The target was the regulatory protein ArsR from Lunatibacter salilacus.

Target sequence: MRLTRFNLSIGTQLMKALGDEARLRVLNLLINRGPMTISDLEHILDFTQTKTSRHVTYLKNSGMLTFQKLDQWVIYMIKDEVYEVINRFIDFVEKDATLKNDLEVYETLHTNRELAKNKISAHRWQQLRNI

Starting antibody Fv, numbered sequentially along each chain: VH: QVQLQQSGAELMNPGASVKISCKSTGYTSYVYIIEWVKQRPGHGLEWMGEIWPGWGVVNHNEKFKGKAIFTADASSNTAYMELSSLTSEDSAVYYCARRVSLKKKLETYWGQGTLVTVSA VL: DVLMTQTPLSLPVSLGDQASISCRSSQTLLDDNGNNLLEWYLQKPGQSPKLLIYKASNRASGVPDRVSGSGSGTDFTLKISRVEAEDLGVYYCFQTLELPLTFGGGTKLEIK

In silico complex, binder last:
């Protein structure tokens, strides 16, 4: 059920998606800190809205991300089918200084309740339990 | 095969704290929830709360807020529940359960339970 | 909190009988997507609970066809068409619509 549906074409597409520093920074945040909005990603990574949207859209169209709409919020998350491969690759680079800094910026903003993610109520998070 | 292994039984004095571990092996999914469930002797199941590891989500049954703290260590695939200020009412079996929804199918995996006995 | 009321508390049966267990919730369990967020669990003596039914009527993996769930809104039923020894234990309904999540009080299925 997991990676058993991968073929050479899908595997190559996955590797191409992983071959970009900006996209690896996005994936590192999503895999280690869970779903986020595009605005959260742009604030943490210090990307423009255009740059963030382009890379998130690339990942979504490549079959690596999915999204859920919770009221006015659109949150992006890693698809379960590709999680194991992405997680193993991120483990390979987990000690990178830029990736570590991105996680620290997340923790600061999240603790200070400055992320759009902080505004999503527990009731709305509950909707993800039952998808 | 996913398996959840809980830490062993605990005999505790009143007022003490205990930390119960729940280790997952045979990894299944990115999106999962660890539920914590209390069962007193001769009683039914009671939901205590949950943690969504790595997502920044913890939900408590208000009855157990201040009594139970839920944490997780993603690197070891282990979730924890810490019970504080123990009384005889905390004597129970405590279960952890891993909840995974994949392709609209729900799967749950349960630990074997951890008996906590608080001396009167 | 959503109150979950199970009846009967104890259900004595002979092997091969049909068994029927009721669960009522104090409010509707129907979500915005039309799913009834009601689960059934079996706890056999000395064992951890095991999922039988989710979303009121979907059988979990490995659950035999003789076990079925039905109902909607506030009234739900678990049926076992031909009780076998492996079916004995305590059955719990469980709602996942509203926090805190809540179990029913349990129904013990036991031999006469």
């Amino acid at each position: 059920m997991r990676l058993t549906r991968f073929n050479l074409s899908i595997g190559t597409q996955l590797m191409k998606a992983l071959g970009d520093e900006a996209r690896l920074r996005v994936l590192n945040l999503l895999i280690n800190r869970g779903p986020m909005t595009i605005s959260d990603l742009e604030h943490i990574l210090d990307f423009t809205q255009t740059k963030t949207s382009r890379h998130v859209t690339y990942l979504k169209n490549s079959g690596m991300l999915t999204f859920q709409k919770l009221d006015q919020w659109v949150i992006y998350m890693i698809k379960d089918e590709v999680y194991e491969v992405i997680n193993r690759f991120i483990d390979f680079v987990e000690k990178d200084a830029t990736l570590k800094n991105d996680l620290e910026v997340y923790e600061t903003l999240h603790t200070n309740r400055e992320l759009a993610k902080n505004k999503i109520s527990a009731h709305r998070w509950q909707q993800l339990r039952n998808i | 095969q996913v398996q959840l292994q809980q830490s062993g039984a605990e005999l505790m004095n009143p007022g003490a704290s205990v930390k119960i571990s729940c280790k997952s092996t045979g990894y299944t999914s990115y999106v999962y929830i660890i539920e914590w469930v209390k069962q007193r002797p001769g009683h039914g199941l009671e939901w205590m709360g949950e943690i969504w590891p790595g997502w920044g989500v913890v939900n408590h049954n208000e009855k157990f807020k201040g009594k139970a703290i839920f944490t997780a260590d993603a690197s070891s695939n282990t979730a924890y529940m810490e019970l504080s200020s123990l009384t005889s009412e905390d004597s129970a079996v405590y279960y952890c359960a891993r909840r995974v929804s994949l392709k609209k199918k729900l799967e749950t995996y349960w630990g074997q339970g951890t008996l906590v006995t608080v001396s009167a | 909190d959503v109150l979950m009321t199970q009846t009967p508390l104890s259900l004595p049966v002979s092997l091969g009988d049909q068994a029927s267990i009721s669960c009522r919730s104090s409010q509707t369990l129907l979500d915005d997507n039309g799913n009834n967020l009601l689960e059934w669990y079996l706890q056999k003596p000395g064992q951890s609970p095991k999922l039988l039914i989710y979303k009121a009527s979907n059988r979990a993996s490995g659950v035999p066809d003789r076990v079925s769930g039905s109902g909607s809104g506030t009234d739900f039923t678990l049926k076992i068409s031909r009780v076998e020894a492996e079916d004995l234990g305590v059955y719990y309904c469980f709602q996942t619509l509203e926090l805190p999540l809540t179990f029913g009080g349990g129904t013990k299925l036991e031999i006469k």

All structures, and every verdict on whether a substitution helped, hurt or preserved binding, came from computation rather than measurement.

Heavy-chain S101N was predicted to leave binding about the same. In CDR-H3, the serine had hydrogen-bonded to the backbone of target I131, and the asparagine bonded to the backbone of target R129 instead. One small polar side chain apparently served as well as the other. The starting design remained the current lead.

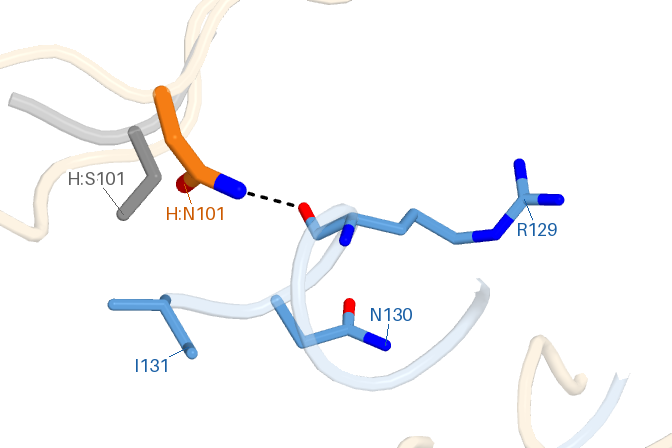
Heavy-chain S101N near target R129, N130 and I131, with the old side chain in gray, the new one in orange and target residues in blue. The close-ups each come from a single predicted structure, whose polar contacts are dashed; the description keeps to bonds found in a majority of the models.

Heavy-chain Y30T+W52Y+W55F badly underperformed the current lead in silico and was dropped. Y30 had lain against target I31, I78 and Y83, W52 against target L128 and R129, and W55 against target G34, P35 and W125. The variant could not be placed reliably. Shrinking all three aromatic side chains plausibly cost buried surface, but no single substitution could be blamed.

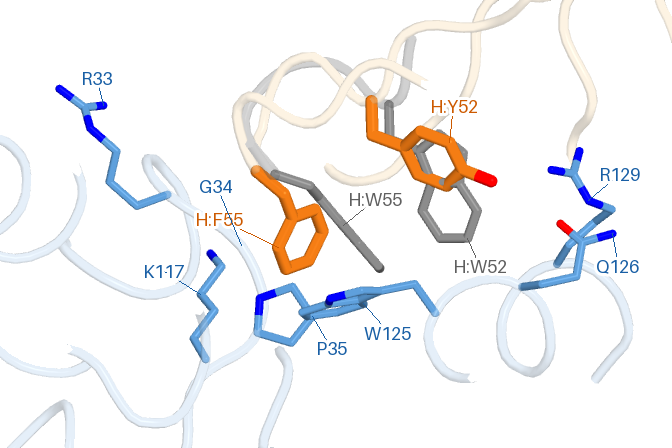
Heavy-chain W55F and W52Y laid onto the earlier pose, near target G34, P35, W125 and R129.

Heavy-chain V31R+W55T with light-chain L37S was expected to be a weaker binder and was not kept. Heavy-chain V31 had only grazed target D80, while light-chain L37 had rested on target N130. No dependable pose emerged. Losing the heavy-chain W55 ring over target G34 and P35 may have contributed, though its effect was not separated from the others.

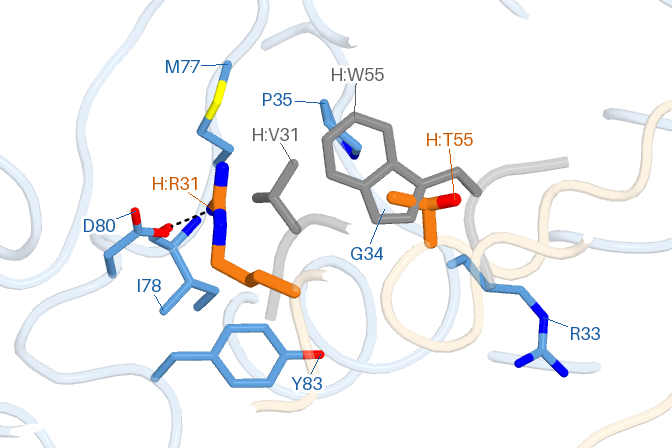
Heavy-chain W55T and V31R near target G34, P35, D80 and Y83.

Heavy-chain R99F was predicted to weaken binding greatly, so the current lead stood. The arginine, in CDR-H3, had sat close to target R129, and removing a positive charge beside another might have been expected to help. That contact did not explain the loss, and the variant had no trustworthy pose to inspect.

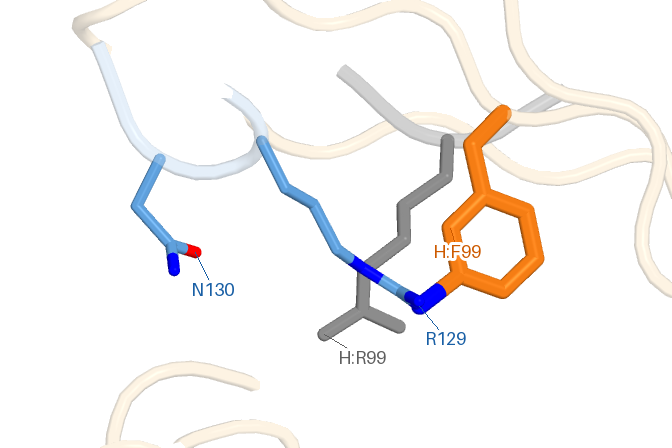
Heavy-chain R99F beside target R129 and N130.

Heavy-chain G26W outperformed the starting design in silico and became the current lead. Neither glycine nor tryptophan made a persistent target contact from this CDR-H1 position, but nearby heavy-chain Y30 gained packing against target P35. Replacing a flexible glycine may have changed how the loop sat, an indirect effect that the contacts could only suggest.

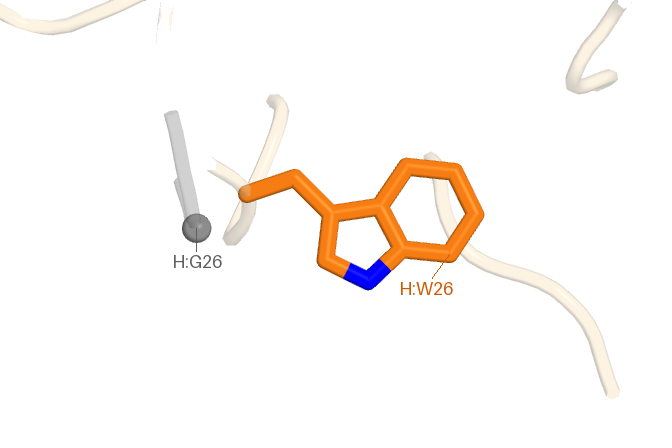
Heavy-chain G26W, with no target residue close enough to be drawn.

The design carrying heavy-chain Y27H+Y30F+S101T was far less likely to bind, by the model, and was set aside. Y27 had leaned on target R2 and E84, while Y30 and S101 had hydrogen-bonded to the backbones of target L30 and I131, respectively. Phenylalanine lacks the hydroxyl needed for the bond to L30. That was one possible cause, but three simultaneous substitutions and an uncertain pose left the question open.

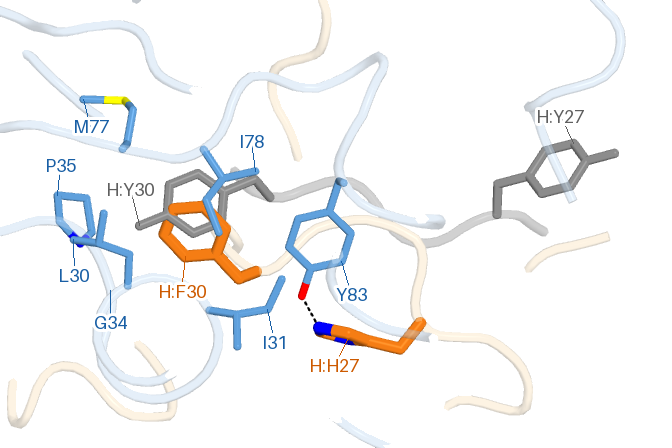
Heavy-chain Y30F and Y27H near target L30, P35, I78 and Y83.

Heavy-chain R99S with light-chain L99G+L101I was predicted to diminish binding sharply and was discarded. In CDR-L3, light-chain L99 had contacted target Q126, and light-chain L101 had contacted target R129, which heavy-chain R99 also approached. The model found no convincing placement. Together the substitutions may have removed support for the target's C-terminal helix.

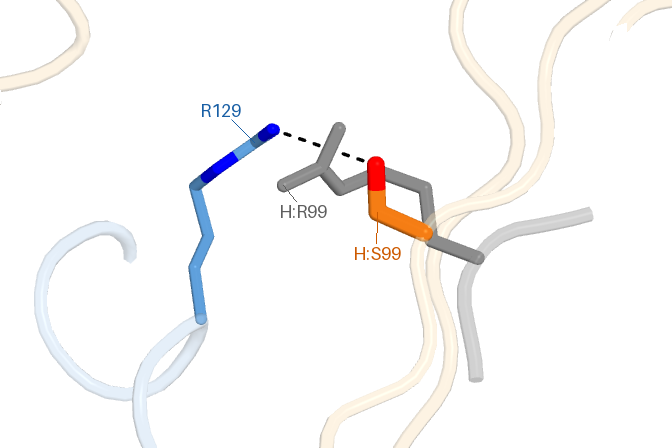
Heavy-chain R99S beside target R129.

Heavy-chain Y30Q was expected to make a much weaker binder, and the tyrosine stayed. In the current lead it nestled among target L30, G34, P35, M77, I78 and Y83, with its hydroxyl bonded to the L30 backbone and its own backbone bonded to target D80. The variant's pose was unresolved. Glutamine can form hydrogen bonds, but probably could not replace a broad ring in this largely nonpolar pocket.

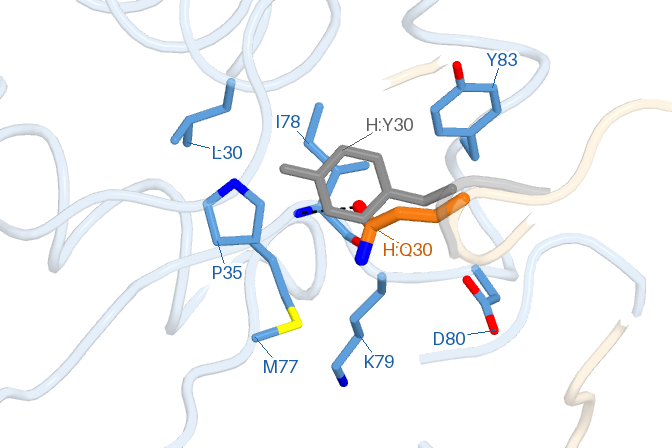
Heavy-chain Y30Q among target L30, P35, M77, I78, D80 and Y83.

Heavy-chain W55S underperformed by a wide margin in silico and was rejected. The CDR-H2 tryptophan had covered target R33, G34, P35 and L128. Serine was presumably too small and polar to span that surface, although no reliable structure was available to confirm it.

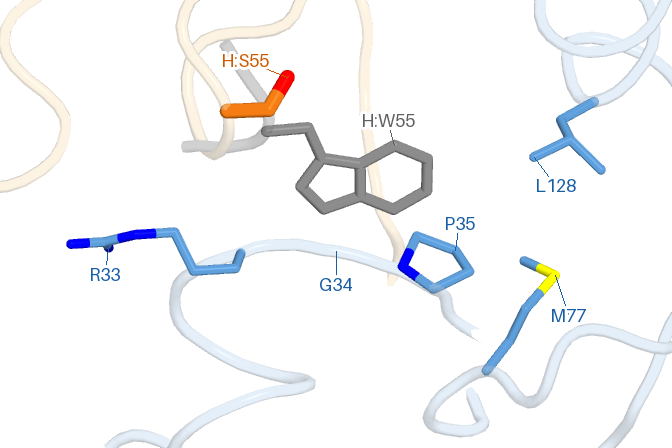
Heavy-chain W55S laid onto the earlier pose, near target R33, G34, P35 and L128.

With heavy-chain R99Y, predicted binding weakened severely, and the current lead was retained. Like phenylalanine earlier, tyrosine removed the positive charge near target R129 yet gave no credible pose. A rigid ring may have fitted poorly among the neighbors then present, but the target contacts offered no explanation.

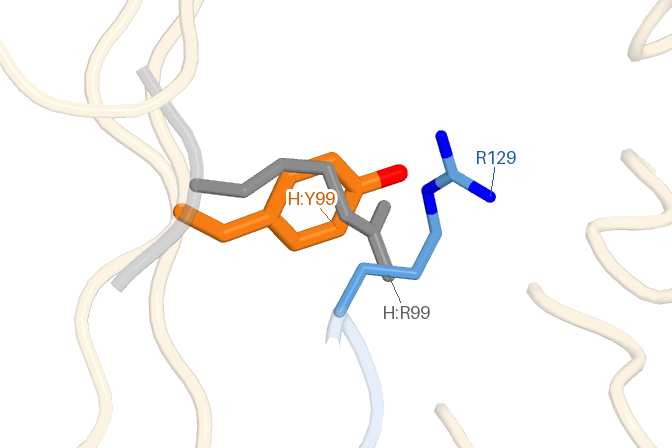
Heavy-chain R99Y laid onto the earlier pose, beside target R129.

Light-chain T96I made the design much less likely to bind, by the model, and was not adopted. The CDR-L3 threonine had brushed target Q126 and R129. Isoleucine, which is larger and has no hydroxyl, did the same and also skimmed target N130. Such faint contacts did not account for so large a drop.

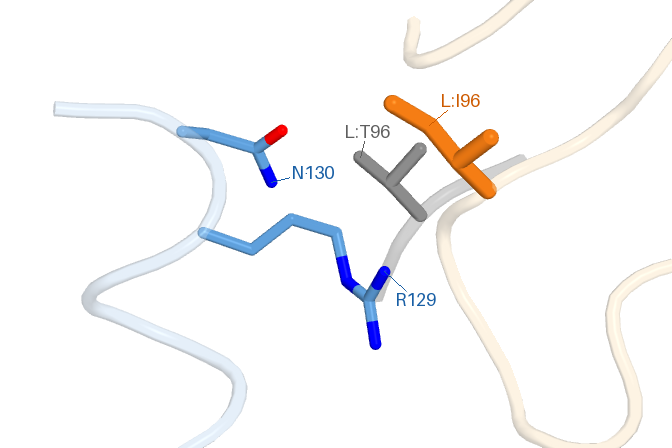
Light-chain T96I near target R129 and N130.

Heavy-chain S29E was predicted to diminish binding greatly and was left behind. The serine had made only glancing contact with target D80 and Y83. A longer, negatively charged side chain could have been repelled by D80, right beside the heavy-chain Y30 pocket, though the variant's placement was too uncertain to show this.

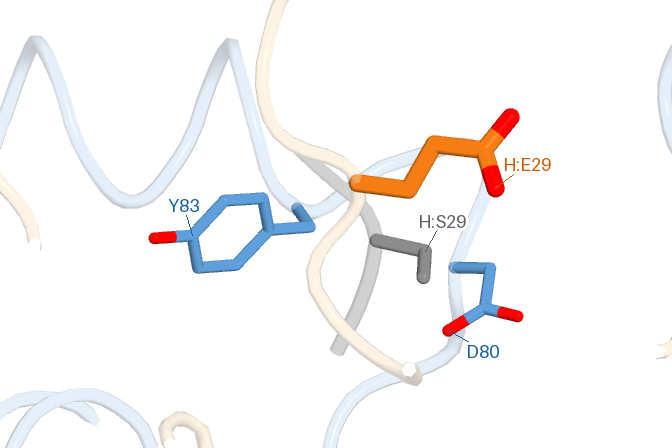
Heavy-chain S29E near target D80 and Y83.

Heavy-chain L106D heavily underperformed the current lead in silico and was also dropped. The leucine had no lasting contact with the target, and the variant had no well-defined pose, so the contacts gave no reason. Introducing a charge at a hydrophobic position may have disturbed the shape of CDR-H3.

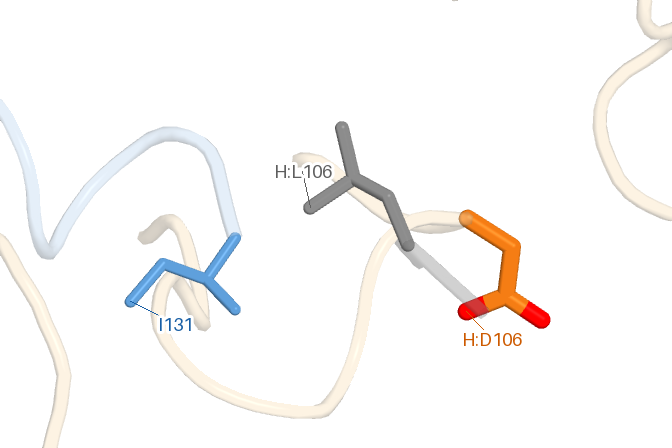
Heavy-chain L106D with target I131.

Heavy-chain G54R was predicted to strengthen binding and joined G26W in the current lead. The CDR-H2 glycine had scarcely reached target N32 and R33. Arginine lay against target I31, hydrogen-bonded to target N32 and N87, and formed a salt bridge with target D91. Its long aliphatic stem and charged tip appeared to suit a patch where a nonpolar residue bordered amides and an acid.

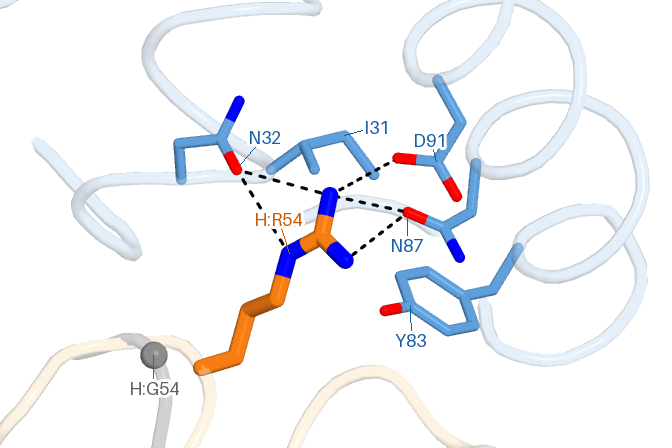
Heavy-chain G54R among target I31, N32, Y83, N87 and D91.

Heavy-chain W55L was expected to yield a far weaker binder, so the tryptophan was kept. It had spread over target R33, G34 and P35, whereas leucine retained only P35 of these and picked up target W125. Heavy-chain R54 exchanged its hydrogen bonds to target N32 and N87 for bonding to target Y83. Heavy-chain V57 met target W125, and light-chain D32 lost its salt bridge with target R124. As with serine, the smaller side chain seemed unable to stand in for the flat indole, and being hydrophobic was not enough.

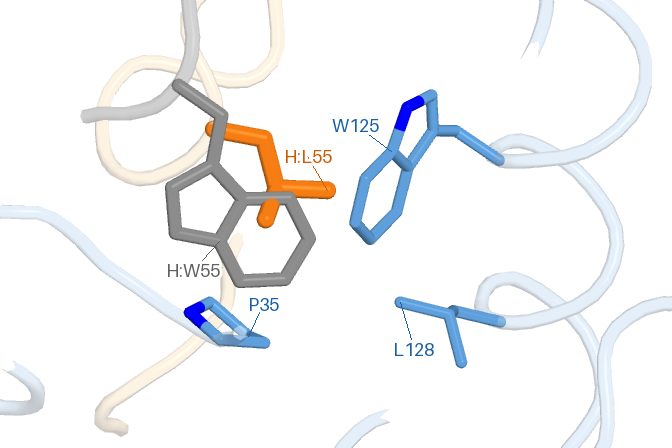
Heavy-chain W55L, with the old binder laid onto the new pose, near target P35, W125 and L128.

Heavy-chain E35D+R99F+L102Y was predicted to boost binding, and all three substitutions entered the current lead. The shorter D35 preserved the salt bridge with target R129. F99 touched R129 only lightly, much as the arginine had, and Y102 just reached target E81, where leucine had made no stable contact.

Elsewhere, heavy-chain E50 gained a hydrogen bond to target Q126, heavy-chain S101 settled against target N130, and light-chain E98 met target H123. Heavy-chain W52 lost its packing with target Q126, and light-chain T96 and L97 lost backbone hydrogen bonds to target N130 and Q126, respectively. No substitution could be credited individually. Since R99F alone had fared very poorly in the starting design, its effect probably depended on its surroundings.

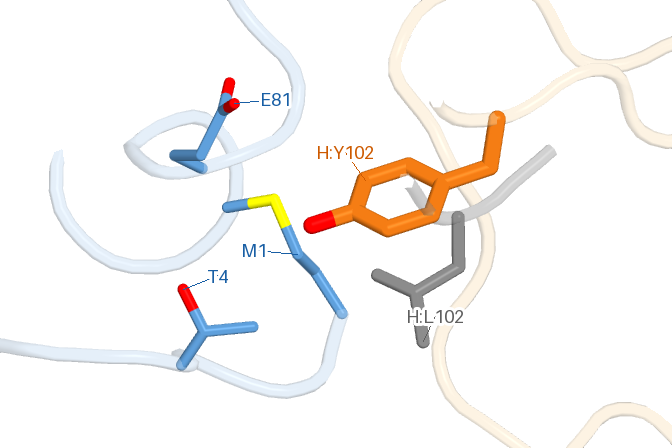
Heavy-chain L102Y near target M1, T4 and E81.

Heavy-chain Y30T left the design far less likely to bind, by the model, and was not carried forward. The tyrosine had still occupied its pocket and bonded to the backbone of target L30, while the variant could not be positioned with confidence. Threonine, like glutamine, probably lacked the bulk and shape to fill that space.

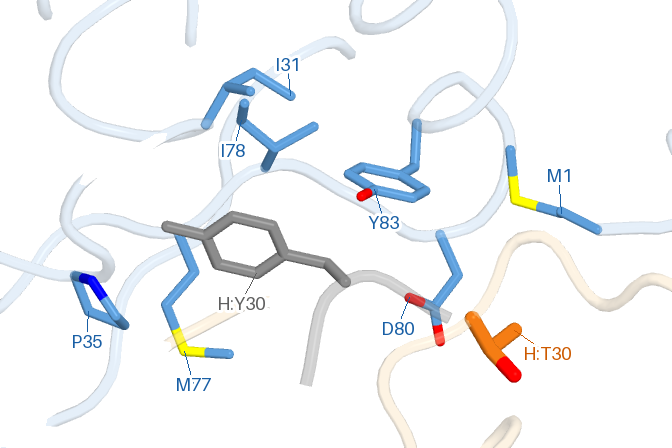
Heavy-chain Y30T laid onto the earlier pose, near target P35, M77, I78, D80 and Y83.

The best design overall carried heavy-chain G26W+E35D+G54R+R99F+L102Y and an unchanged light chain. It far outperformed the starting design in silico, and its interface was predicted with moderate confidence.

Final sequence: VH: QVQLQQSGAELMNPGASVKISCKSTWYTSYVYIIDWVKQRPGHGLEWMGEIWPRWGVVNHNEKFKGKAIFTADASSNTAYMELSSLTSEDSAVYYCARFVSYKKKLETYWGQGTLVTVSA VL: DVLMTQTPLSLPVSLGDQASISCRSSQTLLDDNGNNLLEWYLQKPGQSPKLLIYKASNRASGVPDRVSGSGSGTDFTLKISRVEAEDLGVYYCFQTLELPLTFGGGTKLEIK

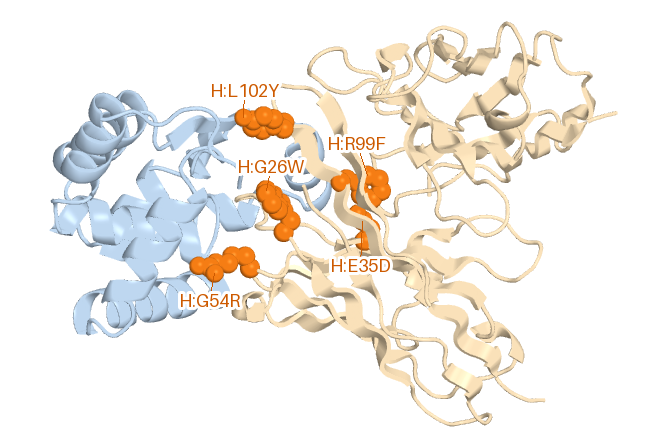
The whole final complex, with the target in pale blue, the binder in pale orange and side chains that differ from the start as orange spheres.

Against this target, the predictions favored large aromatic anchors: tyrosine at heavy-chain 30, filling the pocket around target P35, M77, I78 and Y83, and tryptophan at heavy-chain 55, covering target R33 to P35. Along the target's C-terminal end, the best design kept acids at heavy-chain 35 and 50 for target R129, an acid at light-chain 32 for target R124, and a small hydrogen-bonding residue at heavy-chain 101. Tryptophan at heavy-chain 26 was favored, apparently indirectly. So was arginine at heavy-chain 54, although its contacts were not among those seen in the final interface.

The predictions argued against shrinking either anchor, and against heavy-chain S29E, heavy-chain L106D and light-chain T96I. An aromatic residue at heavy-chain 99 was disfavored alone, and phenylalanine was accepted there only alongside E35D and L102Y, in a design that already carried G26W and G54R.